Designing a minibinder against a SpoIIAA-like protein from Leeuwenhoekiella

This site on the Leeuwenhoekiella SpoIIAA-like protein sets aromatic and aliphatic side chains on helices beside loops that carry charges and exposed backbone. A binder has to cover the greasy surface without leaving the neighboring polar groups unpaired. All structures and binding outcomes here are computed predictions, not measurements.

Target sequence: MRVEDSPLIDFIREEHRFSFGTFYFFDNFIISEINEGELFDWNKASEVIRVGQEFYGEEGQINYISNRIHDYAIKPQDWLRFLYERQLFKTFAVVTYRKTAIYNLVIERFFYKGDIFSFDSLLEAVNFIREQNALEPANDFDKLTQLYNDNSL

Starting binder, 67 residues: MKKKRKLNKEEKELLEALIEQFKLIVEDGEASDMSALQFRMILEYFKENQPAVMYYFEQFLKEEKKK

Here is the predicted structure of the unmutated complex.
Amino acid sequence: MRVEDSPLIDFIREEHRFSFGTFYFFDNFIISEINEGELFDWNKASEVIRVGQEFYGEEGQINYISNRIHDYAIKPQDWLRFLYERQLFKTFAVVTYRKTAIYNLVIERFFYKGDIFSFDSLLEAVNFIREQNALEPANDFDKLTQLYNDNSL
Amino acid sequence: MKKKRKLNKEEKELLEALIEQFKLIVEDGEASDMSALQFRMILEYFKENQPAVMYYFEQFLKEEKKK
Repeated sequence: MRVEDSPLIDFIREEHRFSFGTFYFFDNFIISEINEGELFDWNKASEVIRVGQEFYGEEGQINYISNRIHDYAIKPQDWLRFLYERQLFKTFAVVTYRKTAIYNLVIERFFYKGDIFSFDSLLEAVNFIREQNALEPANDFDKLTQLYNDNSL
Repeated sequence: MKKKRKLNKEEKELLEALIEQFKLIVEDGEASDMSALQFRMILEYFKENQPAVMYYFEQFLKEEKKK
């Protein structure tokens, strides 16, 4: 399921279109849809990470969903780069729709050491992230909501 | 990669994943060009970085050619 064909379209805060894919920014997570035939590498990922740090703050960890609706490739050495930079990610989830993508994910986890959560439904991945965030004690979004509700400011 | 040695648990899991991906690509006539490219890049990377695993994967390929 594409983000634009889902109920999630009403919750997008920013849409960032790159030549290699579209990245949808929500209150506390990102969904990516990389274009068919792309060779996704760390240079491209770094550009998105910089935008994410500007949007969520440089000290925050990013909740990330890779919605793999198209076939693209990632250089194996760049999977190692994700391991060294994994402290940037609070949650790394992948949504796959084809069996070949599932086995690529098993191999990809070898590089990332099992910290990749996998789903076959976009909405299940989003619900997983929402449940993880609900377990956090006192987040800034809840505080801001409480301030607006309490405040006739 | 000329050394035969016993694989540890993680290496056995990697070998199994490579074998299953090969079977899916070969048996699935609808596997995309990008999936095949991804797999070729993975095999090239592991030839240098996981020679023990690749020794057994190459033995598997030899047995498949006999069929």

The binder meets the site mainly through its first two helices. Each mutant is made from and compared with the parent, the best design so far, and its edits are kept only if it becomes the new parent. Edited residues are always the binder's, and the partners they touch are the target's.

The first mutant changes serine 35 to lysine and glutamine 38 to phenylalanine, in helix 2. Ser35 hydrogen-bonds to Thr100, while Gln38 touches Ala73 and Trp79 and bonds to the Ile74 backbone. The calculation strongly disfavors the pair. No reliable pose emerges, perhaps because bulkier groups replace two hydrogen-bonding side chains.

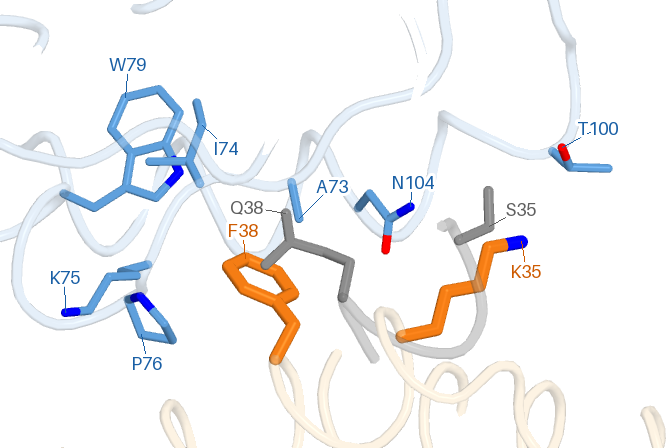
Serine 35 to lysine and glutamine 38 to phenylalanine near Ile74, Trp79 and Thr100, with old side chains gray, new ones orange and target residues blue. Each close-up shows one of several predicted models, with close polar atoms joined by dashes; only those that persist from model to model count as bonds in the text.

In helix 1, the next edits are alanine 17 to glutamate, glutamate 20 to aspartate and leucine 24 to alanine. Ala17 touches Val106, Glu20 touches Tyr103, and Leu24 spans Lys99, Thr100 and Tyr103. Predicted affinity decreases. The pose is uncertain, but charge beside Val106 and lost leucine packing are plausible costs.

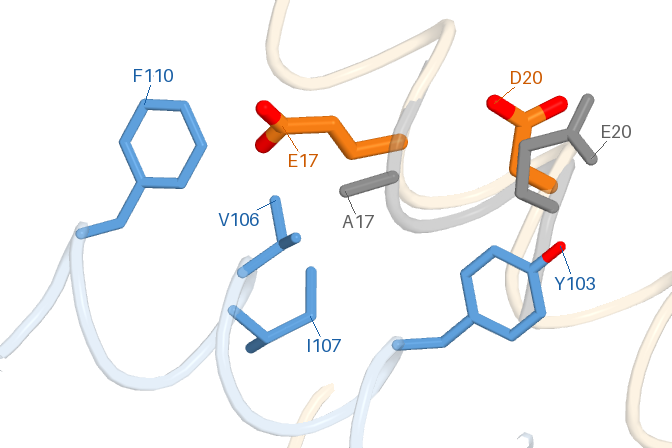
Alanine 17 to glutamate and glutamate 20 to aspartate near target Tyr103 and Val106.

Changing glutamate 20 to alanine and glutamine 38 to lysine alters the partners of Tyr103 and the Ile74 backbone. This is expected to hurt. Ala20 still touches Tyr103, but Lys38 turns toward Asp71 and the Tyr72 backbone, and binder Ile42 leaves Trp79. The new salt bridge apparently fails to repay the lost contacts.

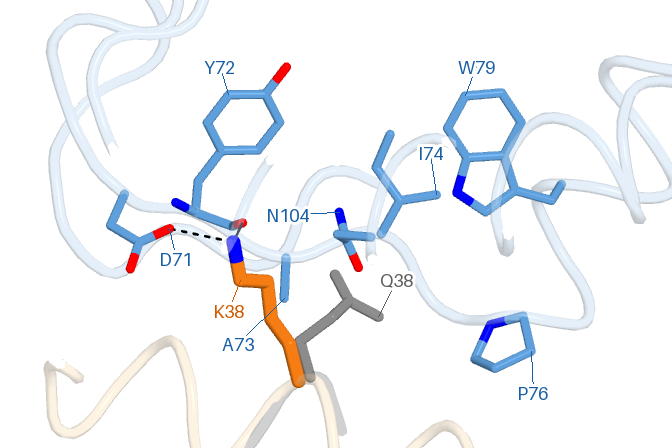
Glutamine 38 to lysine near target Asp71, Tyr72 and Ile74.

Another mutant combines glutamate 10 to arginine, leucine 14 to phenylalanine and glutamine 50 to leucine. Leu14 in helix 1 and Gln50 in a loop rest against Phe110, which Glu10 grazes. Predicted affinity decreases sharply, and the binder has no dependable placement. Crowding around Phe110 is one possible cause.

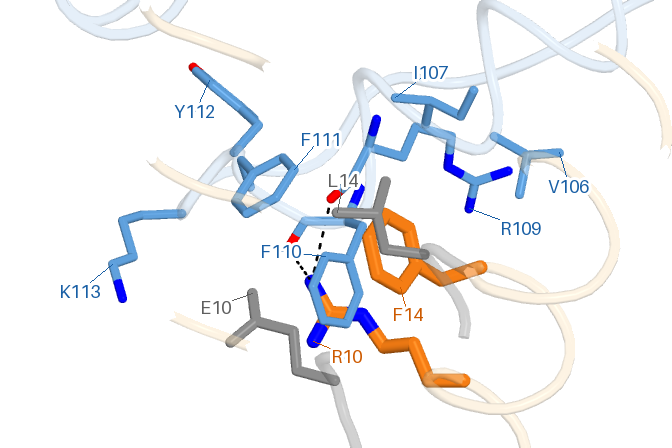
Leucine 14 to phenylalanine and glutamate 10 to arginine near target Phe110 and Lys113.

Next come leucine 14 to lysine, leucine 24 to asparagine and tyrosine 45 to histidine. The leucines cover Phe110 and the Tyr103 region, while Tyr45 in helix 2 lies on Pro76 and Phe111. The set is disfavored by the calculation. No clear pose remains, probably because three packing side chains become more polar together.

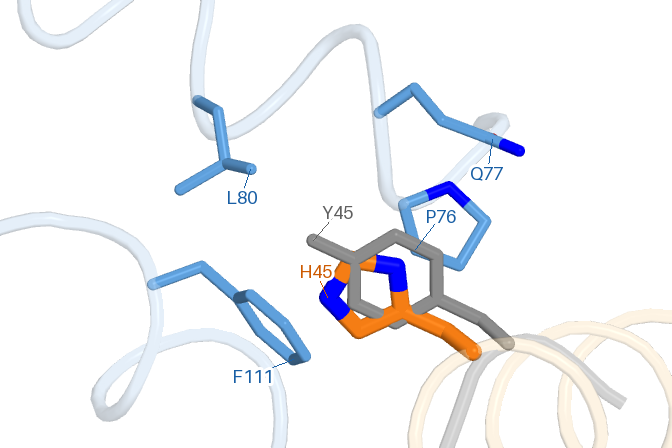
Tyrosine 45 to histidine near target Pro76 and Phe111.

The following mutant changes leucine 14 to isoleucine, glutamine 21 to leucine and methionine 34 to alanine. Leu14 touches Phe110, Gln21 in helix 1 hydrogen-bonds to Asn104 and the Thr100 backbone, and Met34 in helix 2 covers Gly37 and Asp71 through Ala73. Predicted affinity increases, making this the parent. Ile14 reaches Val106 and Ile107 as well as Phe110, Leu21 keeps the packing on Thr100 and Tyr103, and Ala34 sits against Asp71 and Tyr72. Binder Leu37 also gains Ala73. Better nonpolar fit may outweigh the lost hydrogen bonds, though no single edit can take the credit.

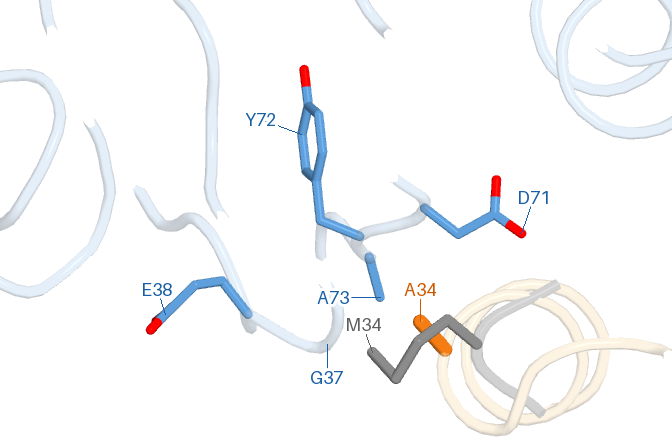
Methionine 34 to alanine near target Gly37, Asp71 and Tyr72.

On this parent, the edits are isoleucine 14 to leucine, methionine 41 to glutamine and tyrosine 45 to valine. Ile14 spans Val106, Ile107 and Phe110, Met41 in helix 2 touches Leu39, Lys75 and Pro76, and Tyr45 bridges Pro76 and Phe111. The combination is expected to hurt badly. Leu14 loses Val106, Gln41 keeps only Pro76 and Val45 only Phe111, suggesting that the packing has become too thin.

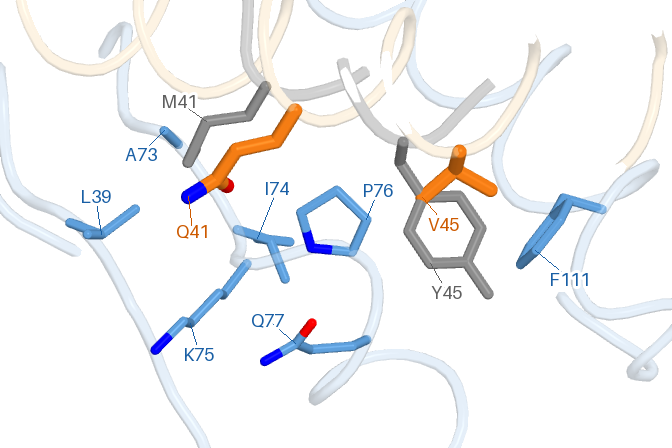
Methionine 41 to glutamine and tyrosine 45 to valine near target Leu39, Pro76 and Phe111.

Alanine 17 to glycine is paired with tyrosine 45 to leucine. Ala17 nestles among Tyr103, Val106 and Ile107, and Tyr45 lies on Pro76 and Phe111. The calculation heavily disfavors this mutant. Leu45 keeps both partners, but Gly17 only brushes Tyr103. Glycine may cost both packing and helix stability, and leucine may be a poor substitute for a ring.

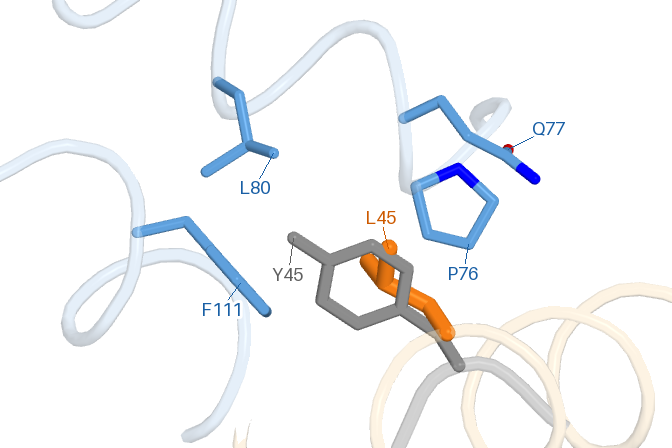
Tyrosine 45 to leucine near target Pro76 and Phe111.

Helix 1 then receives glutamate 10 to asparagine, glutamate 13 to arginine and leucine 24 to phenylalanine. Glu10 rests on Phe110, Glu13 skims Val106, and Leu24 covers Lys99, Thr100 and Tyr103. Predicted affinity decreases steeply. With no trustworthy pose, the contacts cannot say why.

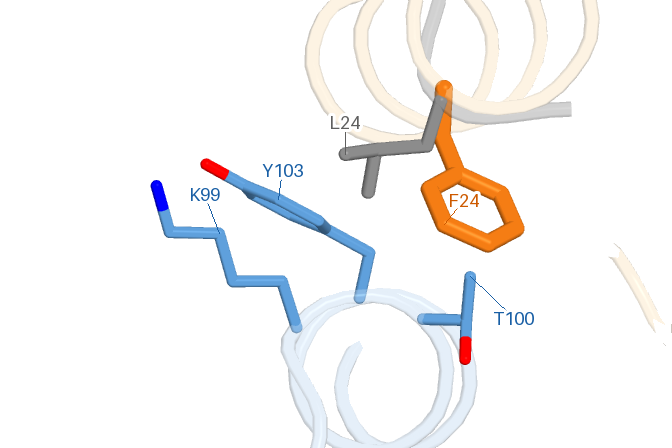
Leucine 24 to phenylalanine, laid onto the parent's pose, near target Lys99, Thr100 and Tyr103.

The next mutant carries glutamate 20 to asparagine, leucine 21 to lysine and serine 35 to aspartate. Glu20 touches Tyr103, Leu21 touches Thr100 and Tyr103, and Ser35 in this parent hydrogen-bonds to Asp71. These edits are expected to hurt. Asn20 keeps its contact, Lys21 trades packing for a bond to Asn104, and Asp35 approaches Asp71 with no compensating partner. Lost packing and unrelieved repulsion could both contribute.

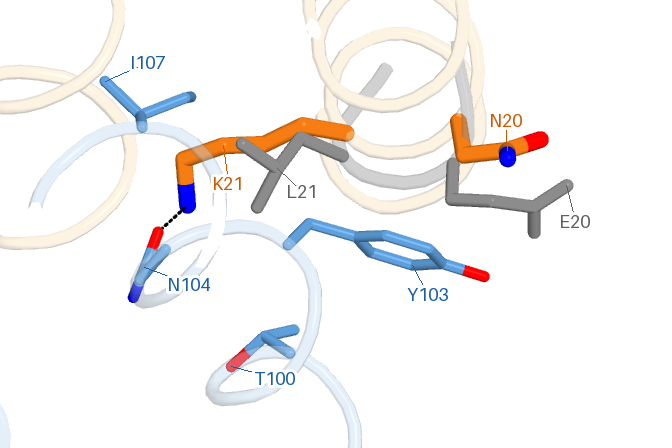
Leucine 21 to lysine and glutamate 20 to asparagine near target Thr100, Tyr103 and Asn104.

Isoleucine 14 to valine is combined with serine 35 to aspartate. Ile14 contacts Val106, Ile107 and Phe110, and Ser35 bonds to Asp71. The calculation strongly favors this mutant, which becomes the parent. Val14 touches only Phe110, and binder Glu11 joins it there. Asp35 remains near Asp71 but now forms a salt bridge with Arg98 and a hydrogen bond to Thr100, while binder Glu30 gains a backbone hydrogen bond to Arg98. This network plausibly outweighs the repulsion, although the two edits are not separated.

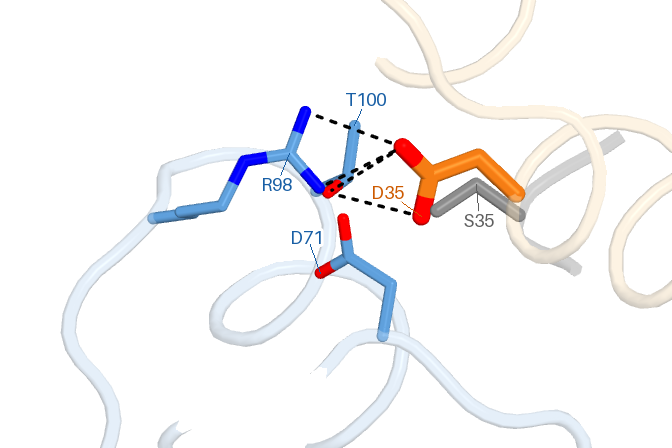
Serine 35 to aspartate near target Asp71, Arg98 and Thr100.

From there, valine 14 to isoleucine and leucine 37 to lysine replace residues that touch Phe110 and Ala73, respectively. Predicted affinity decreases greatly. Ile14 regains Val106 and Ile107, but binder Glu11 loses Phe110, binder Phe46 loses Ile107, and Lys37 in helix 2 merely grazes Leu39. Both displaced neighbors and the lost leucine contact may matter.

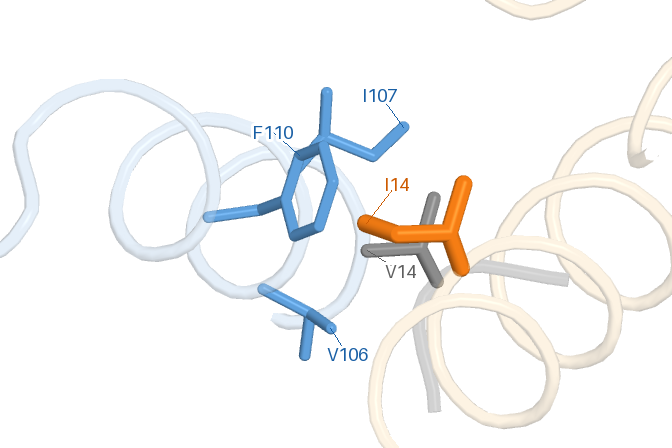
Valine 14 to isoleucine near target Val106, Ile107 and Phe110.

Glutamate 13 to valine and glutamate 20 to tryptophan replace acids that skim Val106 and lean on Tyr103. The pair is disfavored by the calculation. The new residues keep the same partners, and binder Leu18 gains Ile107, so the contacts leave this result unexplained.

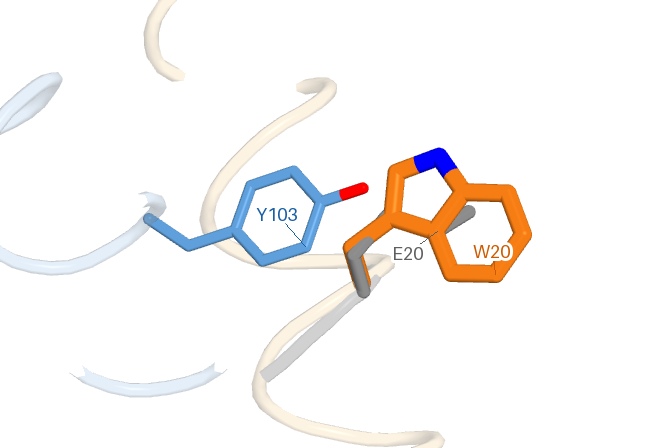
Glutamate 20 to tryptophan beside target Tyr103.

Valine 14 to isoleucine returns with glutamate 20 to glutamine, at positions facing Phe110 and Tyr103. Predicted affinity decreases. Both contacts survive, but binder Glu11 again leaves Phe110, hinting that valine suits this parent's arrangement better than isoleucine.

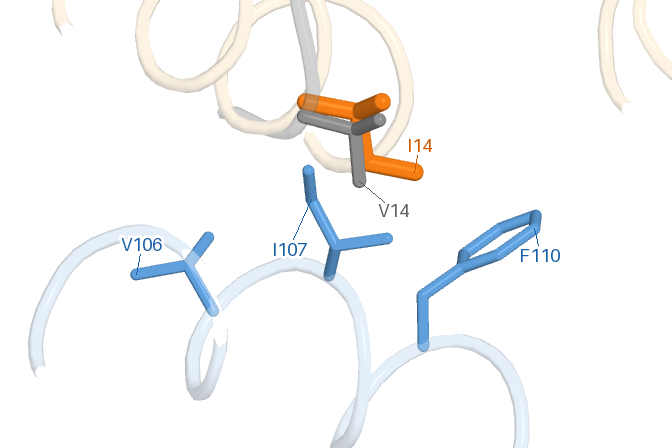
Valine 14 to isoleucine with target Val106, Ile107 and Phe110.

Another mutant changes glutamine 38 to leucine, phenylalanine 46 to leucine and glutamine 50 to tyrosine. Gln38 bonds to the Ile74 backbone, Phe46 in helix 2 covers Ile107 and Phe111, and Gln50 touches Phe110. The set is expected to hurt severely. The pose is unresolved, possibly because leucine supplies neither the hydrogen bond nor the aromatic surface.

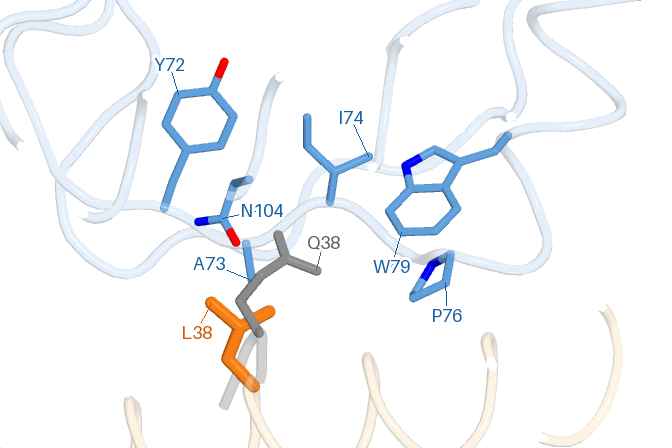
Glutamine 38 to leucine, laid onto the parent's pose, near target Ala73, Ile74 and Trp79.

Next are glutamate 11 to asparagine, alanine 17 to asparagine and glutamine 38 to methionine. Glu11 touches Phe110, Ala17 fits against Tyr103 and Val106, and Gln38 holds the Ile74 backbone. The calculation strongly disfavors them and finds no settled pose. Losing that backbone bond and enlarging position 17 are likely liabilities.

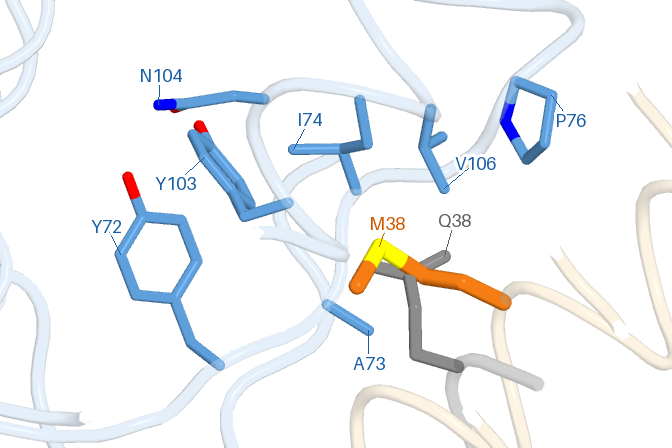
Glutamine 38 to methionine near target Ala73, Ile74 and Asn104.

Glutamate 20 to glutamine, glutamine 38 to asparagine and tyrosine 56 to histidine come together. Glu20 touches Tyr103, Gln38 bonds to Ile74, and Tyr56 in helix 3 has no lasting target contact. Predicted affinity is about unchanged, so the parent stays. Gln20 keeps Tyr103, and Asn38 preserves the backbone bond while adding one to Asn104. The shorter amide seems able to do the same job.

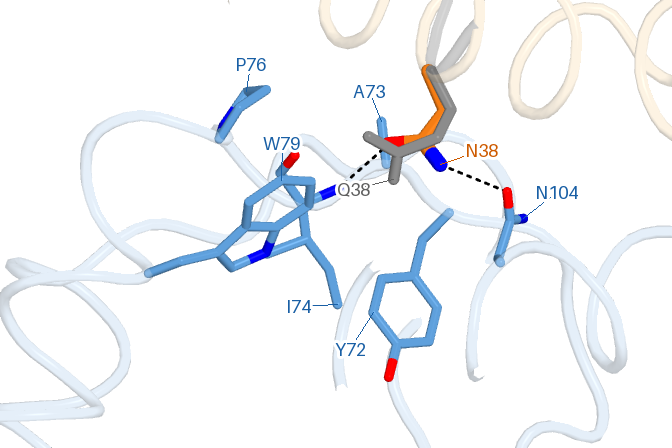
Glutamine 38 to asparagine near target Ala73, Ile74 and Asn104.

Glutamate 20 to glutamine is then paired with isoleucine 42 to serine. Glu20 leans on Tyr103, and Ile42 in helix 2 lies against Trp79 and Ile107. The calculation is essentially indifferent, and the parent is retained. Ser42 hardly reaches the target, but binder Leu21 gains Asn104, which may offset the loss.

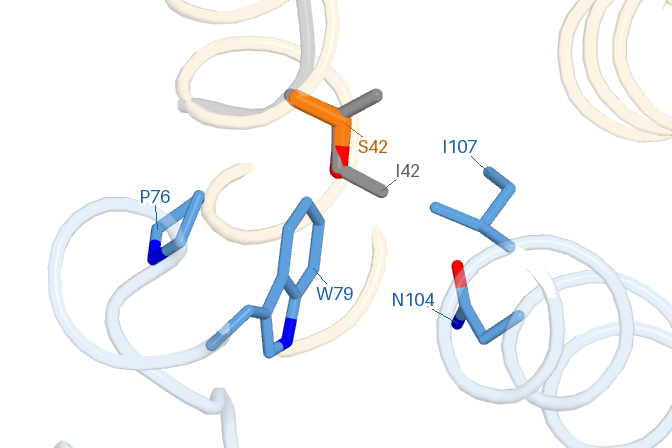
Isoleucine 42 to serine near target Pro76, Trp79 and Ile107.

Glutamine 38 to asparagine and isoleucine 42 to serine shorten neighbors on helix 2, one touching Ala73 and Ile74, the other Trp79 and Ile107. Together they are expected to hurt. Asn38 bonds to the Tyr72 and Ile74 backbones, but Ser42 makes only glancing contact, and binder Glu11 and Tyr45 lose Phe110 and Gln77, respectively. Each edit is tolerated in another combination, so shrinking both may remove too much packing from one spot.

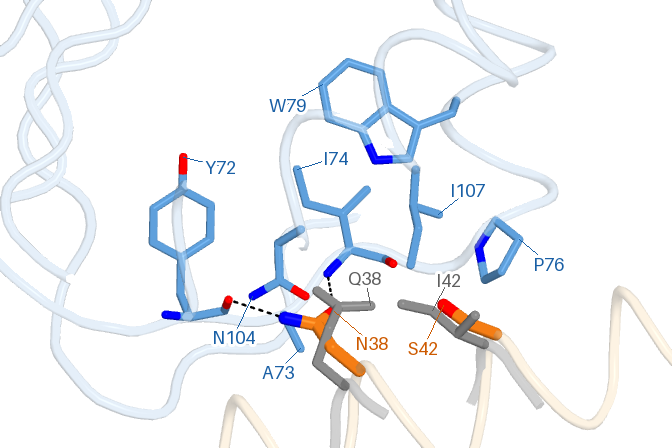
Glutamine 38 to asparagine and isoleucine 42 to serine near target Tyr72, Ile74, Trp79 and Ile107.

The best design overall carries leucine 14 to valine, glutamine 21 to leucine, methionine 34 to alanine and serine 35 to aspartate. The calculation favors it strongly over the start and models its interface with confidence.

Final sequence: MKKKRKLNKEEKEVLEALIELFKLIVEDGEASDADALQFRMILEYFKENQPAVMYYFEQFLKEEKKK

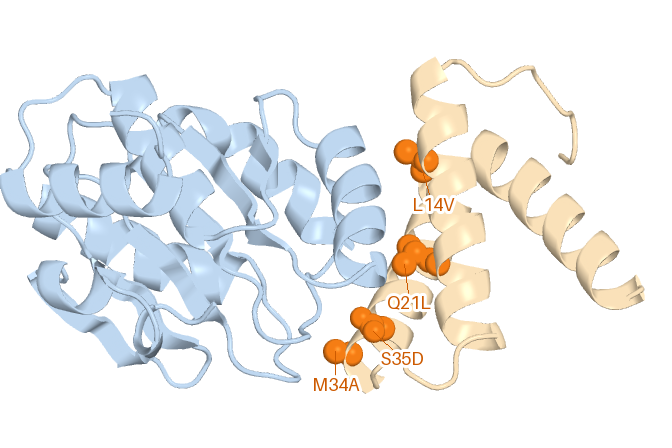
The whole final complex, with the target pale blue, the binder pale orange and side chains that differ from the start as orange spheres.

The predictions favor a binder whose helix 1 lays modest nonpolar side chains along the target: Val14 on Phe110, Ala17 against Tyr103 and Val106, and Leu21 and Leu24 over Thr100 and Tyr103. On helix 2 they favor a small Ala34 by Tyr72, Leu37 on Ala73, Met41 on Leu39 and Pro76, and aromatic Tyr45 and Phe46 around Phe111. The preferred polar anchors are aspartate at binder position 35, provided it reaches Arg98 and Thr100, and an amide at 38 for the Ile74 backbone. Binder position 20 accepts glutamine, and 42 accepts serine while Gln38 remains.

Because the edits come in groups, these preferences are inferences. The predictions argue against putting charge or extra bulk at the binder's snug nonpolar positions, trimming its aromatic residues, making position 38 hydrophobic, or shortening 38 and 42 together.